Mutations in a minibinder against a deazaflavin-dependent nitroreductase family protein

The surface covered by the binder, on a deazaflavin-dependent nitroreductase family protein, comprised a largely hydrophobic helix near the N-terminus, the loop following it, and a neighbouring patch of methionine, proline and histidine. The 73-residue minibinder addressed this surface with its first two helices.

Target sequence: MEHSPDTVKPPWYLPWVNMVIIGLHHLGIAMPMPTLTVSGRKSGKPRSTPVSPYEVDGSRYVVAGYARSDWARNAEAAGRGTLTRGRHSEQVRLVALPVSERGPILREFPVKMPHGVSMFLKAGTVENASPEAFEAAAPRCAVFRIEPLG

Starting binder sequence: MSPELRRAAFYARVEAAYMAPAIRRAEDPEDLEEVIEYYASLLREKQGLSEEALEVVRELSRELFRRIREAAR

The predicted pose of the binder on its target:
Amino acid sequence: MEHSPDTVKPPWYLPWVNMVIIGLHHLGIAMPMPTLTVSGRKSGKPRSTPVSPYEVDGSRYVVAGYARSDWARNAEAAGRGTLTRGRHSEQVRLVALPVSERGPILREFPVKMPHGVSMFLKAGTVENASPEAFEAAAPRCAVFRIEPLG
Amino acid sequence: MSPELRRAAFYARVEAAYMAPAIRRAEDPEDLEEVIEYYASLLREKQGLSEEALEVVRELSRELFRRIREAAR
Repeated sequence: MEHSPDTVKPPWYLPWVNMVIIGLHHLGIAMPMPTLTVSGRKSGKPRSTPVSPYEVDGSRYVVAGYARSDWARNAEAAGRGTLTRGRHSEQVRLVALPVSERGPILREFPVKMPHGVSMFLKAGTVENASPEAFEAAAPRCAVFRIEPLG
Repeated sequence: MSPELRRAAFYARVEAAYMAPAIRRAEDPEDLEEVIEYYASLLREKQGLSEEALEVVRELSRELFRRIREAAR
């Protein structure tokens, strides 16, 4: 099982949605990428990564397609960070979920954040875009609950 | 109507205006639903819209897309 062929073409609507985004920018409406900044474990310096926060049952979560990625490791070690969206920032606590609790959160990702699914497919973290495939990825993904730090 | 819901309606109108040529040519109705959900997910992430506001985007987008296709007949 060396690889899964992936000949999926980009959706036909992507260039058109990009034009909508450009149009919104022309009208003065920013579409900022949310970022999470945590202290690097080794350097102590701030490390930022783009994230896609989403809600499940009133709590907010972020996910990493690789549980052992540098940003996931830094986030787990730091236990806190700064969530930024444009000019707004929020200090947050990051609670790493154990494997047994990740599944229900992961299955919501393709429903709530369909624009983010391609990254998981390209990384090989999931076989397809279904909630079931994301739930099955629990051992390979990191999931953090975002809590207000005050 | 709240300011957030008015913004949501505006976002749907901008979407429809920019996408009208593509919406006129779409062959599969499920492709239109896919566009709507993709755009709503971007607004959730980038603008932080509430689920109530996102439902306004979805419902108005469906109506505007329907009008665009009917006008093209």

All structures, and all judgements of whether binding rose, fell or held steady, were computed rather than measured. Each mutant was made from and compared with the reference, the best design up to that point, which was initially the starting binder. Mutated positions always belong to the binder.

(1) L42K placed a lysine in helix 2, where Leu42 had packed against target His115. The mutation was predicted to be strongly unfavorable for binding. No reliable complex emerged, possibly because a charged side chain was costly to bury at this position.

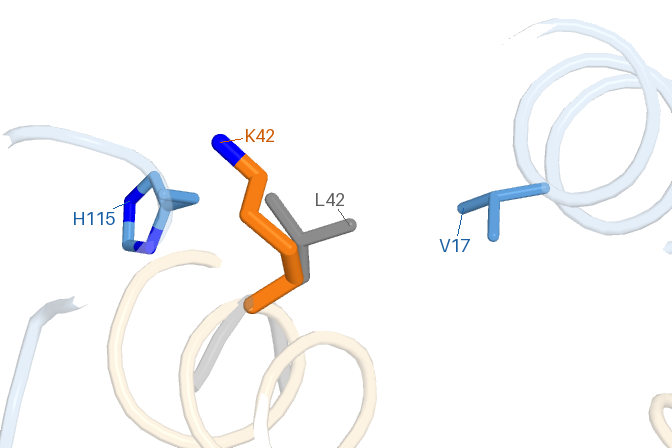
L42K laid onto the earlier pose near target Val17 and His115, with the old side chain gray, the new one orange and target residues blue. Each close-up shows one of several predicted models, with close polar atoms joined by dashes; the text counts only contacts that most of the models share.

(2) E45L removed a helix 2 glutamate that had hydrogen-bonded to target Ser52 and His115, and through its backbone to Arg85, while packing on Pro34 and Met113. The prediction was that this did little to binding, and the reference stood. Leu45 retained only packing on His115, suggesting that the glutamate's hydrogen bonds had brought little net benefit.

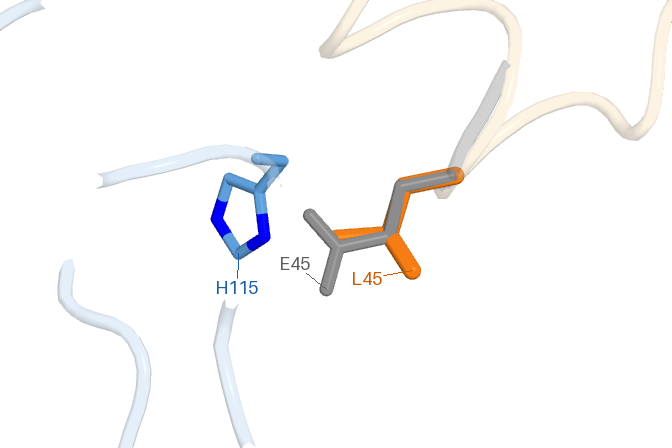
E45L beside target His115, with the old binder laid onto the new pose.

(3) L42I exchanged the leucine against target His115 for its isomer. Under this mutation, predicted binding was better, and the mutant became the reference. Ile42 still touched His115, while binder Ala26 gained packing on target Trp12, binder Asp31 a hydrogen bond to it, and binder Glu45 contact with target Met33. Branching nearer the backbone may have seated the helix differently while preserving its hydrophobic character.

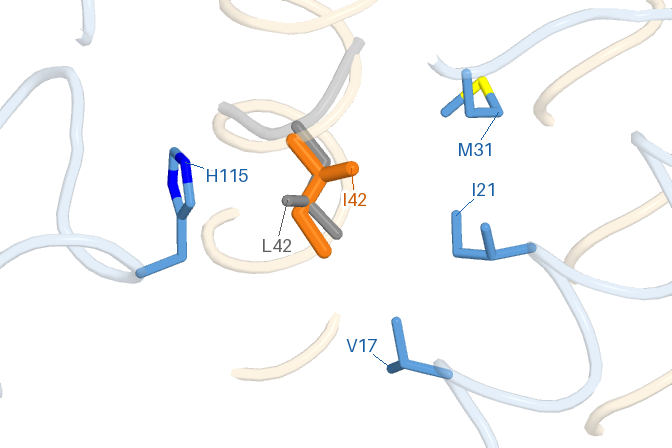
L42I among target Val17, Ile21, Met31 and His115.

(4) I42H and E45T together replaced the isoleucine on target His115 and the glutamate that bonded to target Ser52 and His115. The pair was predicted to be highly unfavorable and gave no trustworthy pose. Since Glu45 had proved replaceable by leucine, the polar ring at position 42 was the likelier cause, although neither mutation was tested alone.

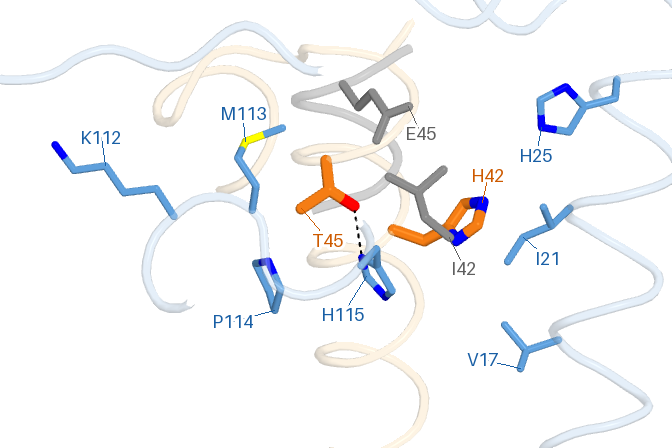
I42H and E45T near target Ile21, Met113, Pro114 and His115.

(5) S41H and I42T altered adjacent helix 2 residues. Ser41 had packed on target Met113, Pro114 and His115 and hydrogen-bonded to the last, which Ile42 also touched. The computed effect was a large reduction in binding, with no dependable placement of the binder. Histidine may have crowded the serine's site, or threonine, though branched like isoleucine, may have been too small and polar.

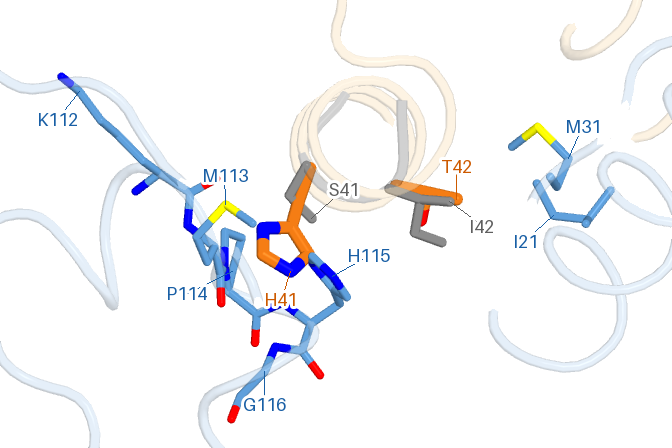
S41H and I42T laid onto the earlier pose near target Ile21, Met113, Pro114 and His115.

(6) E45F and K46Y introduced aromatic rings late in helix 2, replacing the glutamate bonded to target Ser52 and His115 and a lysine lying on target Met31 and Pro32. With both, modelled binding was better, and they were carried forward. Phe45 packed on target Met113, Pro114 and His115; Tyr46 covered Met33, Pro34 and His115 and took over the hydrogen bond to Ser52. Binder Glu34 also gained a salt bridge to target Lys122, although some packing elsewhere was lost. The rings plausibly suited this largely nonpolar patch, but the mutant did not separate their contributions.

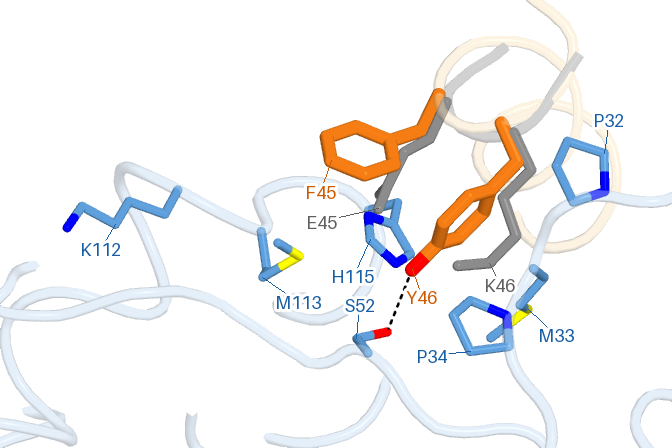
E45F and K46Y near target Pro34, Ser52, Met113 and His115, with the old binder laid onto the new pose.

(7) A26V enlarged the alanine that touched target Trp12 from the loop between helices 1 and 2. It was unfavorable for predicted binding. Val26 still met Trp12, but despite some new packing, binder Asp31, Glu34 and Tyr39 lost contact with target Tyr13, Lys122 and Ile21, respectively. The extra bulk may have nudged helix 2 out of position.

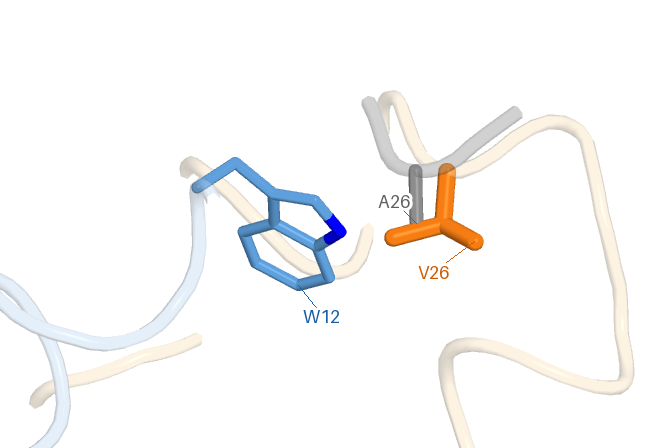
A26V beside target Trp12.

(8) V35I lengthened a helix 2 valine resting on target Tyr13, while F45E restored glutamate in place of the ring on target Met113, Pro114 and His115. Together they were predicted to reduce binding sharply. Ile35 kept the Tyr13 contact, whereas Glu45 merely grazed His115, pointing to the lost aromatic packing without excluding a cost from isoleucine.

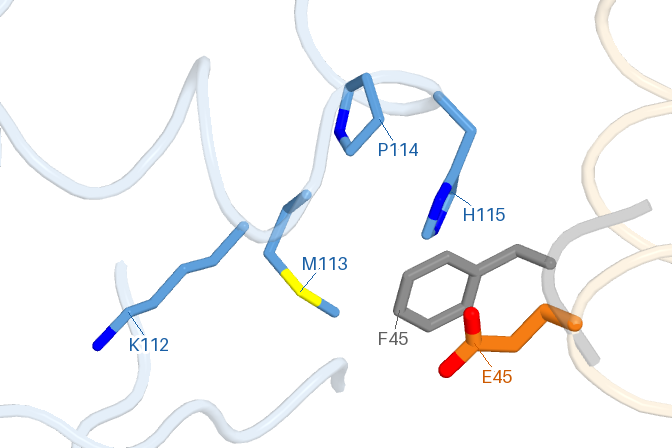
F45E near target Lys112, Met113, Pro114 and His115.

(9) Y11D replaced the helix 1 tyrosine lying on target Leu24 and Ile29. Under Y11D, computed binding was much worse. Asp11 scarcely reached Leu24, the binder shifted, and its Val14 left target Leu27. A short, charged side chain was presumably a poor cover for these aliphatic residues.

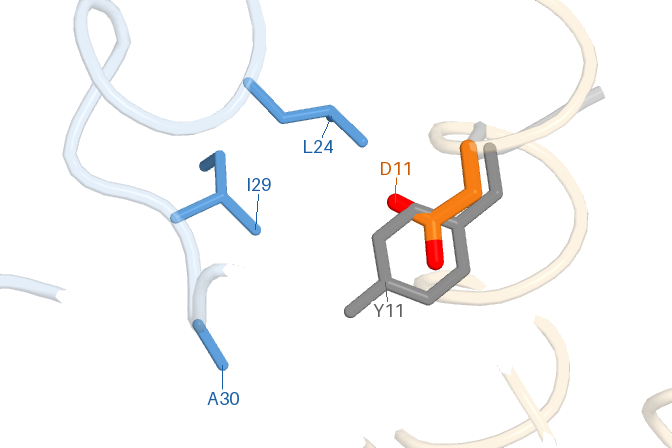
Y11D near target Leu24, Ile29 and Ala30.

(10) I42K and Q47G changed the isoleucine, by then packed on target Ile21 and Met33, and a helix 2 glutamine that touched target Met31 and hydrogen-bonded to the Ala30 backbone. The combination was predicted to be very unfavorable, and no credible complex was obtained. This echoed the earlier lysine at position 42, though glycine could also have loosened the helix.

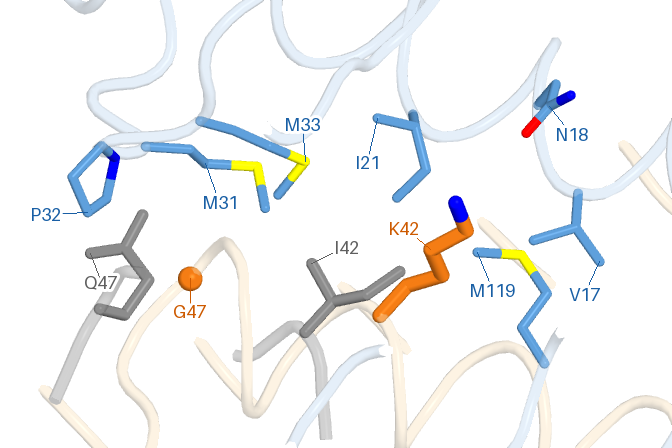
I42K and Q47G near target Ile21, Met31, Pro32 and Met33.

(11) A26I and D31Y enlarged the loop alanine on target Trp12 and the helix 2 aspartate that hydrogen-bonded to Trp12 and packed on it and Tyr13. The prediction was a steep loss of binding. With no reliable pose to inspect, crowding around the tryptophan remained only a conjecture.

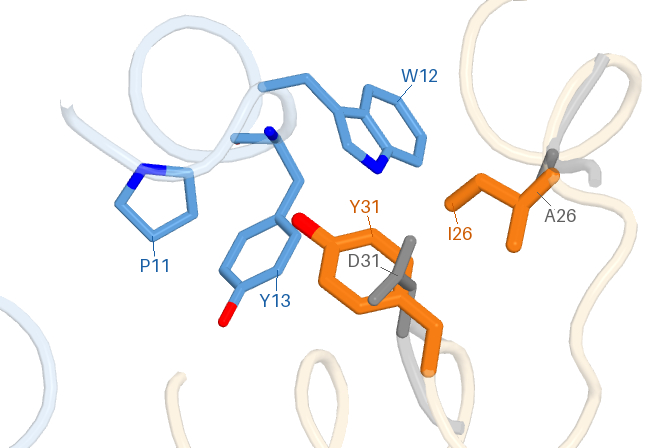
A26I and D31Y laid onto the earlier pose near target Pro11, Trp12 and Tyr13.

(12) E15R replaced a helix 1 glutamate that only brushed target Val20, and D31E lengthened the aspartate against target Trp12 and Tyr13. Under the pair, modelled binding was far worse. Arg15 packed on Val20 and Glu31 kept the Trp12 hydrogen bond, but binder Tyr11 and Val14 lost their contacts with target Leu24, Ile29 and Leu27. Either mutation might have displaced helix 1.

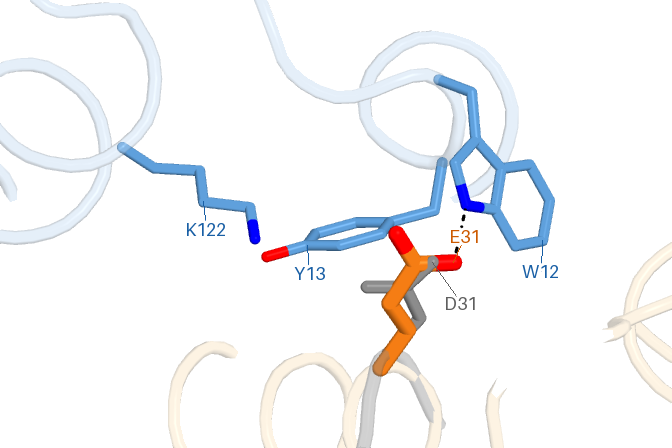
D31E near target Trp12, Tyr13 and Lys122.

(13) F10L trimmed the helix 1 phenylalanine that rested on target Ile29. It was predicted to be favorable for binding and entered the reference. Leu10 preserved that contact, and binder Tyr11 gained a hydrogen bond to the backbone of target Ala30, although binder Gln47 left target Met31. The smaller side chain perhaps let its neighbour settle closer to the target loop.

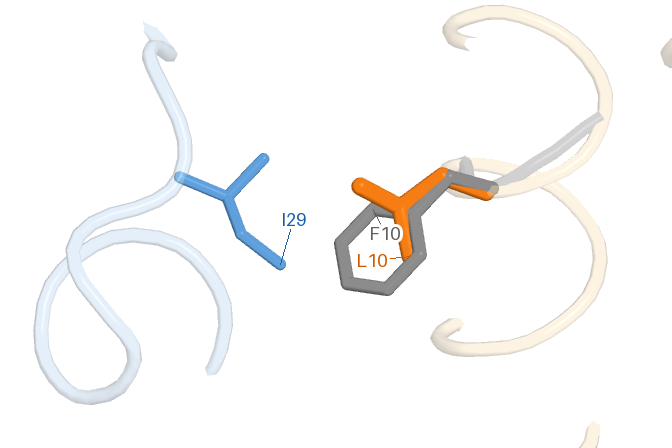
F10L beside target Ile29.

(14) F45E, this time alone, removed the ring from target Met113, Pro114 and His115. The computed result was a severe reduction in binding. Glu45 touched only His115 and did not recover its original hydrogen bonds, perhaps because binder Tyr46 now engaged target Ser52. This mutation could therefore have accounted for the outcome of mutant 8 by itself.

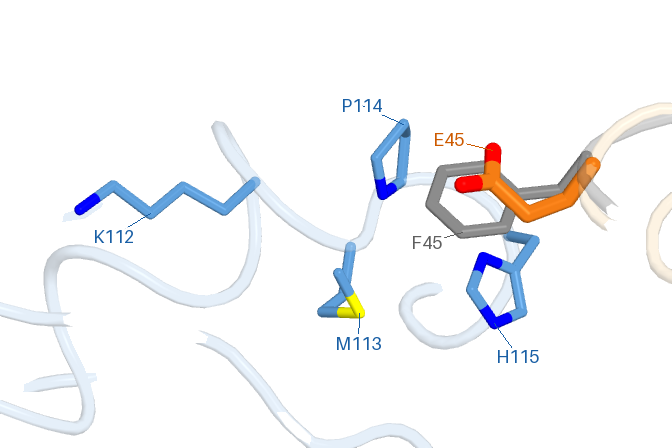
F45E near target Lys112, Met113, Pro114 and His115.

(15) D31E, also alone, added a methylene to the aspartate contacting target Trp12 and Tyr13. With it, predicted binding was much worse. Glu31 made no stable contact, the binder moved, and its Tyr11 lost target Leu24, Ile29 and Ala30. As charge was conserved, side-chain length appeared to matter, and mutant 12 could be explained without invoking its arginine.

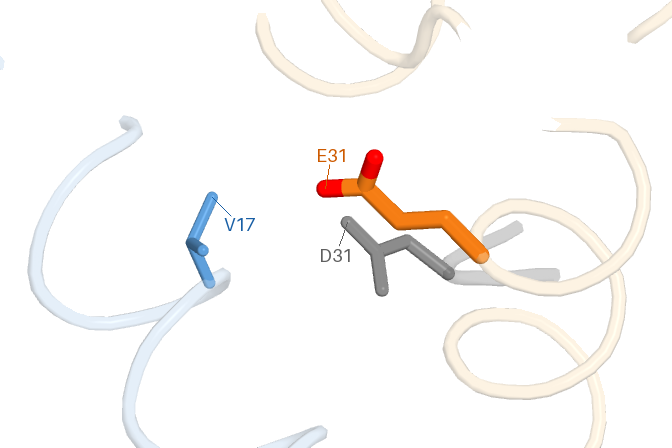
D31E with target Val17, the old binder laid onto the new pose.

(16) Y46F removed the hydroxyl from the tyrosine that hydrogen-bonded to target Ser52 and packed on Pro32, Met33, Pro34 and His115. This was strongly unfavorable for predicted binding. Phe46 kept most of the packing, and new backbone hydrogen bonds appeared, but the Ser52 bond was lost, as was that from binder Tyr11 to target Ala30. The hydroxyl probably helped fix the binder's position.

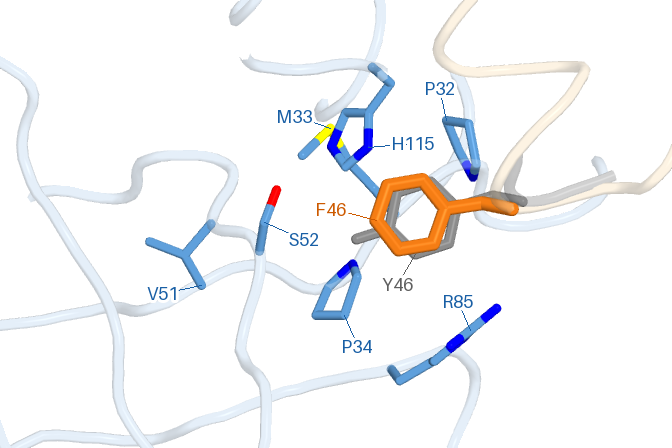
Y46F near target Met33, Pro34, Ser52, Arg85 and His115.

(17) F45E was combined with Q47L, replacing both the ring on target Met113, Pro114 and His115 and the glutamine that touched target Pro32 and bonded to the Ala30 backbone. The pair was predicted to reduce binding greatly. Glu45 again met only His115, and Leu47 packed on target Met31 but could not supply the hydrogen bond. Because F45E alone was so damaging, the effect of leucine remained unresolved.

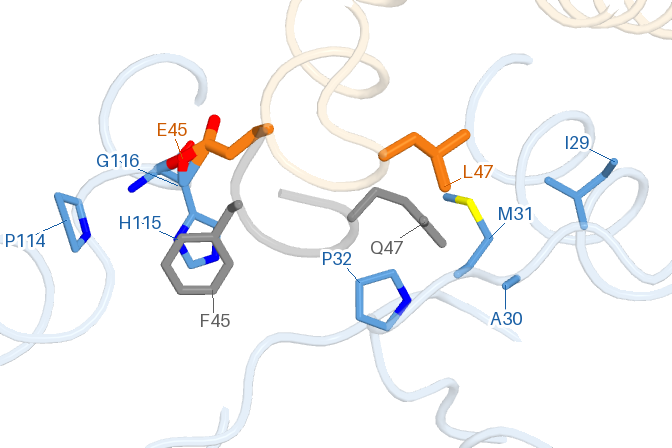
F45E and Q47L near target Ala30, Met31, Pro32, Pro114 and His115.

(18) F45L substituted an aliphatic side chain for the ring on target Met113, Pro114 and His115. Under F45L, modelled binding was far worse. Leu45 reached only His115, while binder Tyr46 lost that residue and binder Tyr39 lost target Ile21. Together with mutant 2, this suggested that leucine was no better than glutamate here, and that the ring's breadth mattered beyond simple hydrophobicity.

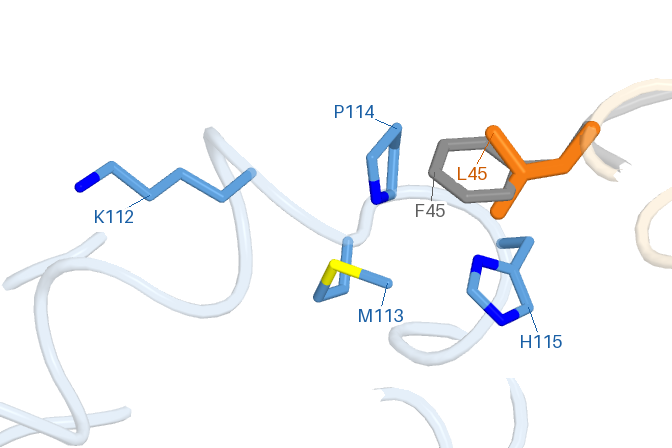
F45L near target Lys112, Met113, Pro114 and His115.

The best design was mutant 13, which carried F10L, L42I, E45F and K46Y. It was predicted to bind far better than the starting binder, with a confidently modelled interface.

Final binder sequence: MSPELRRAALYARVEAAYMAPAIRRAEDPEDLEEVIEYYASILRFYQGLSEEALEVVRELSRELFRRIREAAR

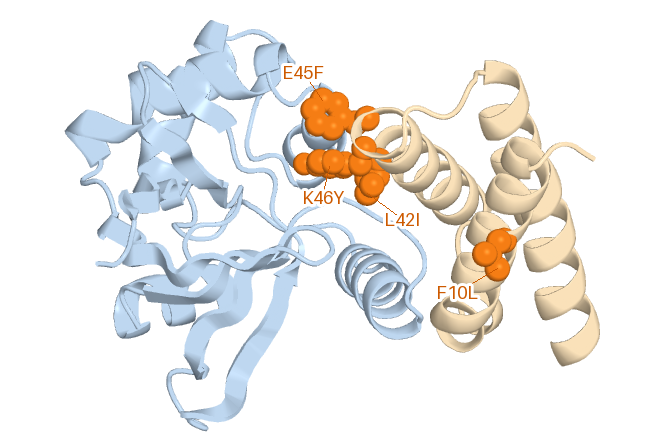
The whole final complex, with the target pale blue, the binder pale orange and side chains differing from the start as orange spheres.

For this target, the predictions favored hydrophobic coverage held in place by well-positioned hydrogen bonds. In binder helix 1, they favored leucine at position 10 on target Ile29, and tyrosine at 11 on Leu24 and Ile29, bonded to the Ala30 backbone. Beside target Trp12, they preferred the short side chains of binder Ala26 and Asp31. Further along helix 2, they favored isoleucine at 42 against target Ile21, phenylalanine at 45 across Met113, Pro114 and His115, and tyrosine at 46 with its hydroxyl on Ser52. Binder Tyr18, Met19, Tyr38 and Tyr39 also covered the target's N-terminal helix, but were never varied. The predictions argued against aspartate at 11, added bulk at 26 or 31, charged and probably other polar residues at 42, and loss of either the ring at 45 or the hydroxyl at 46.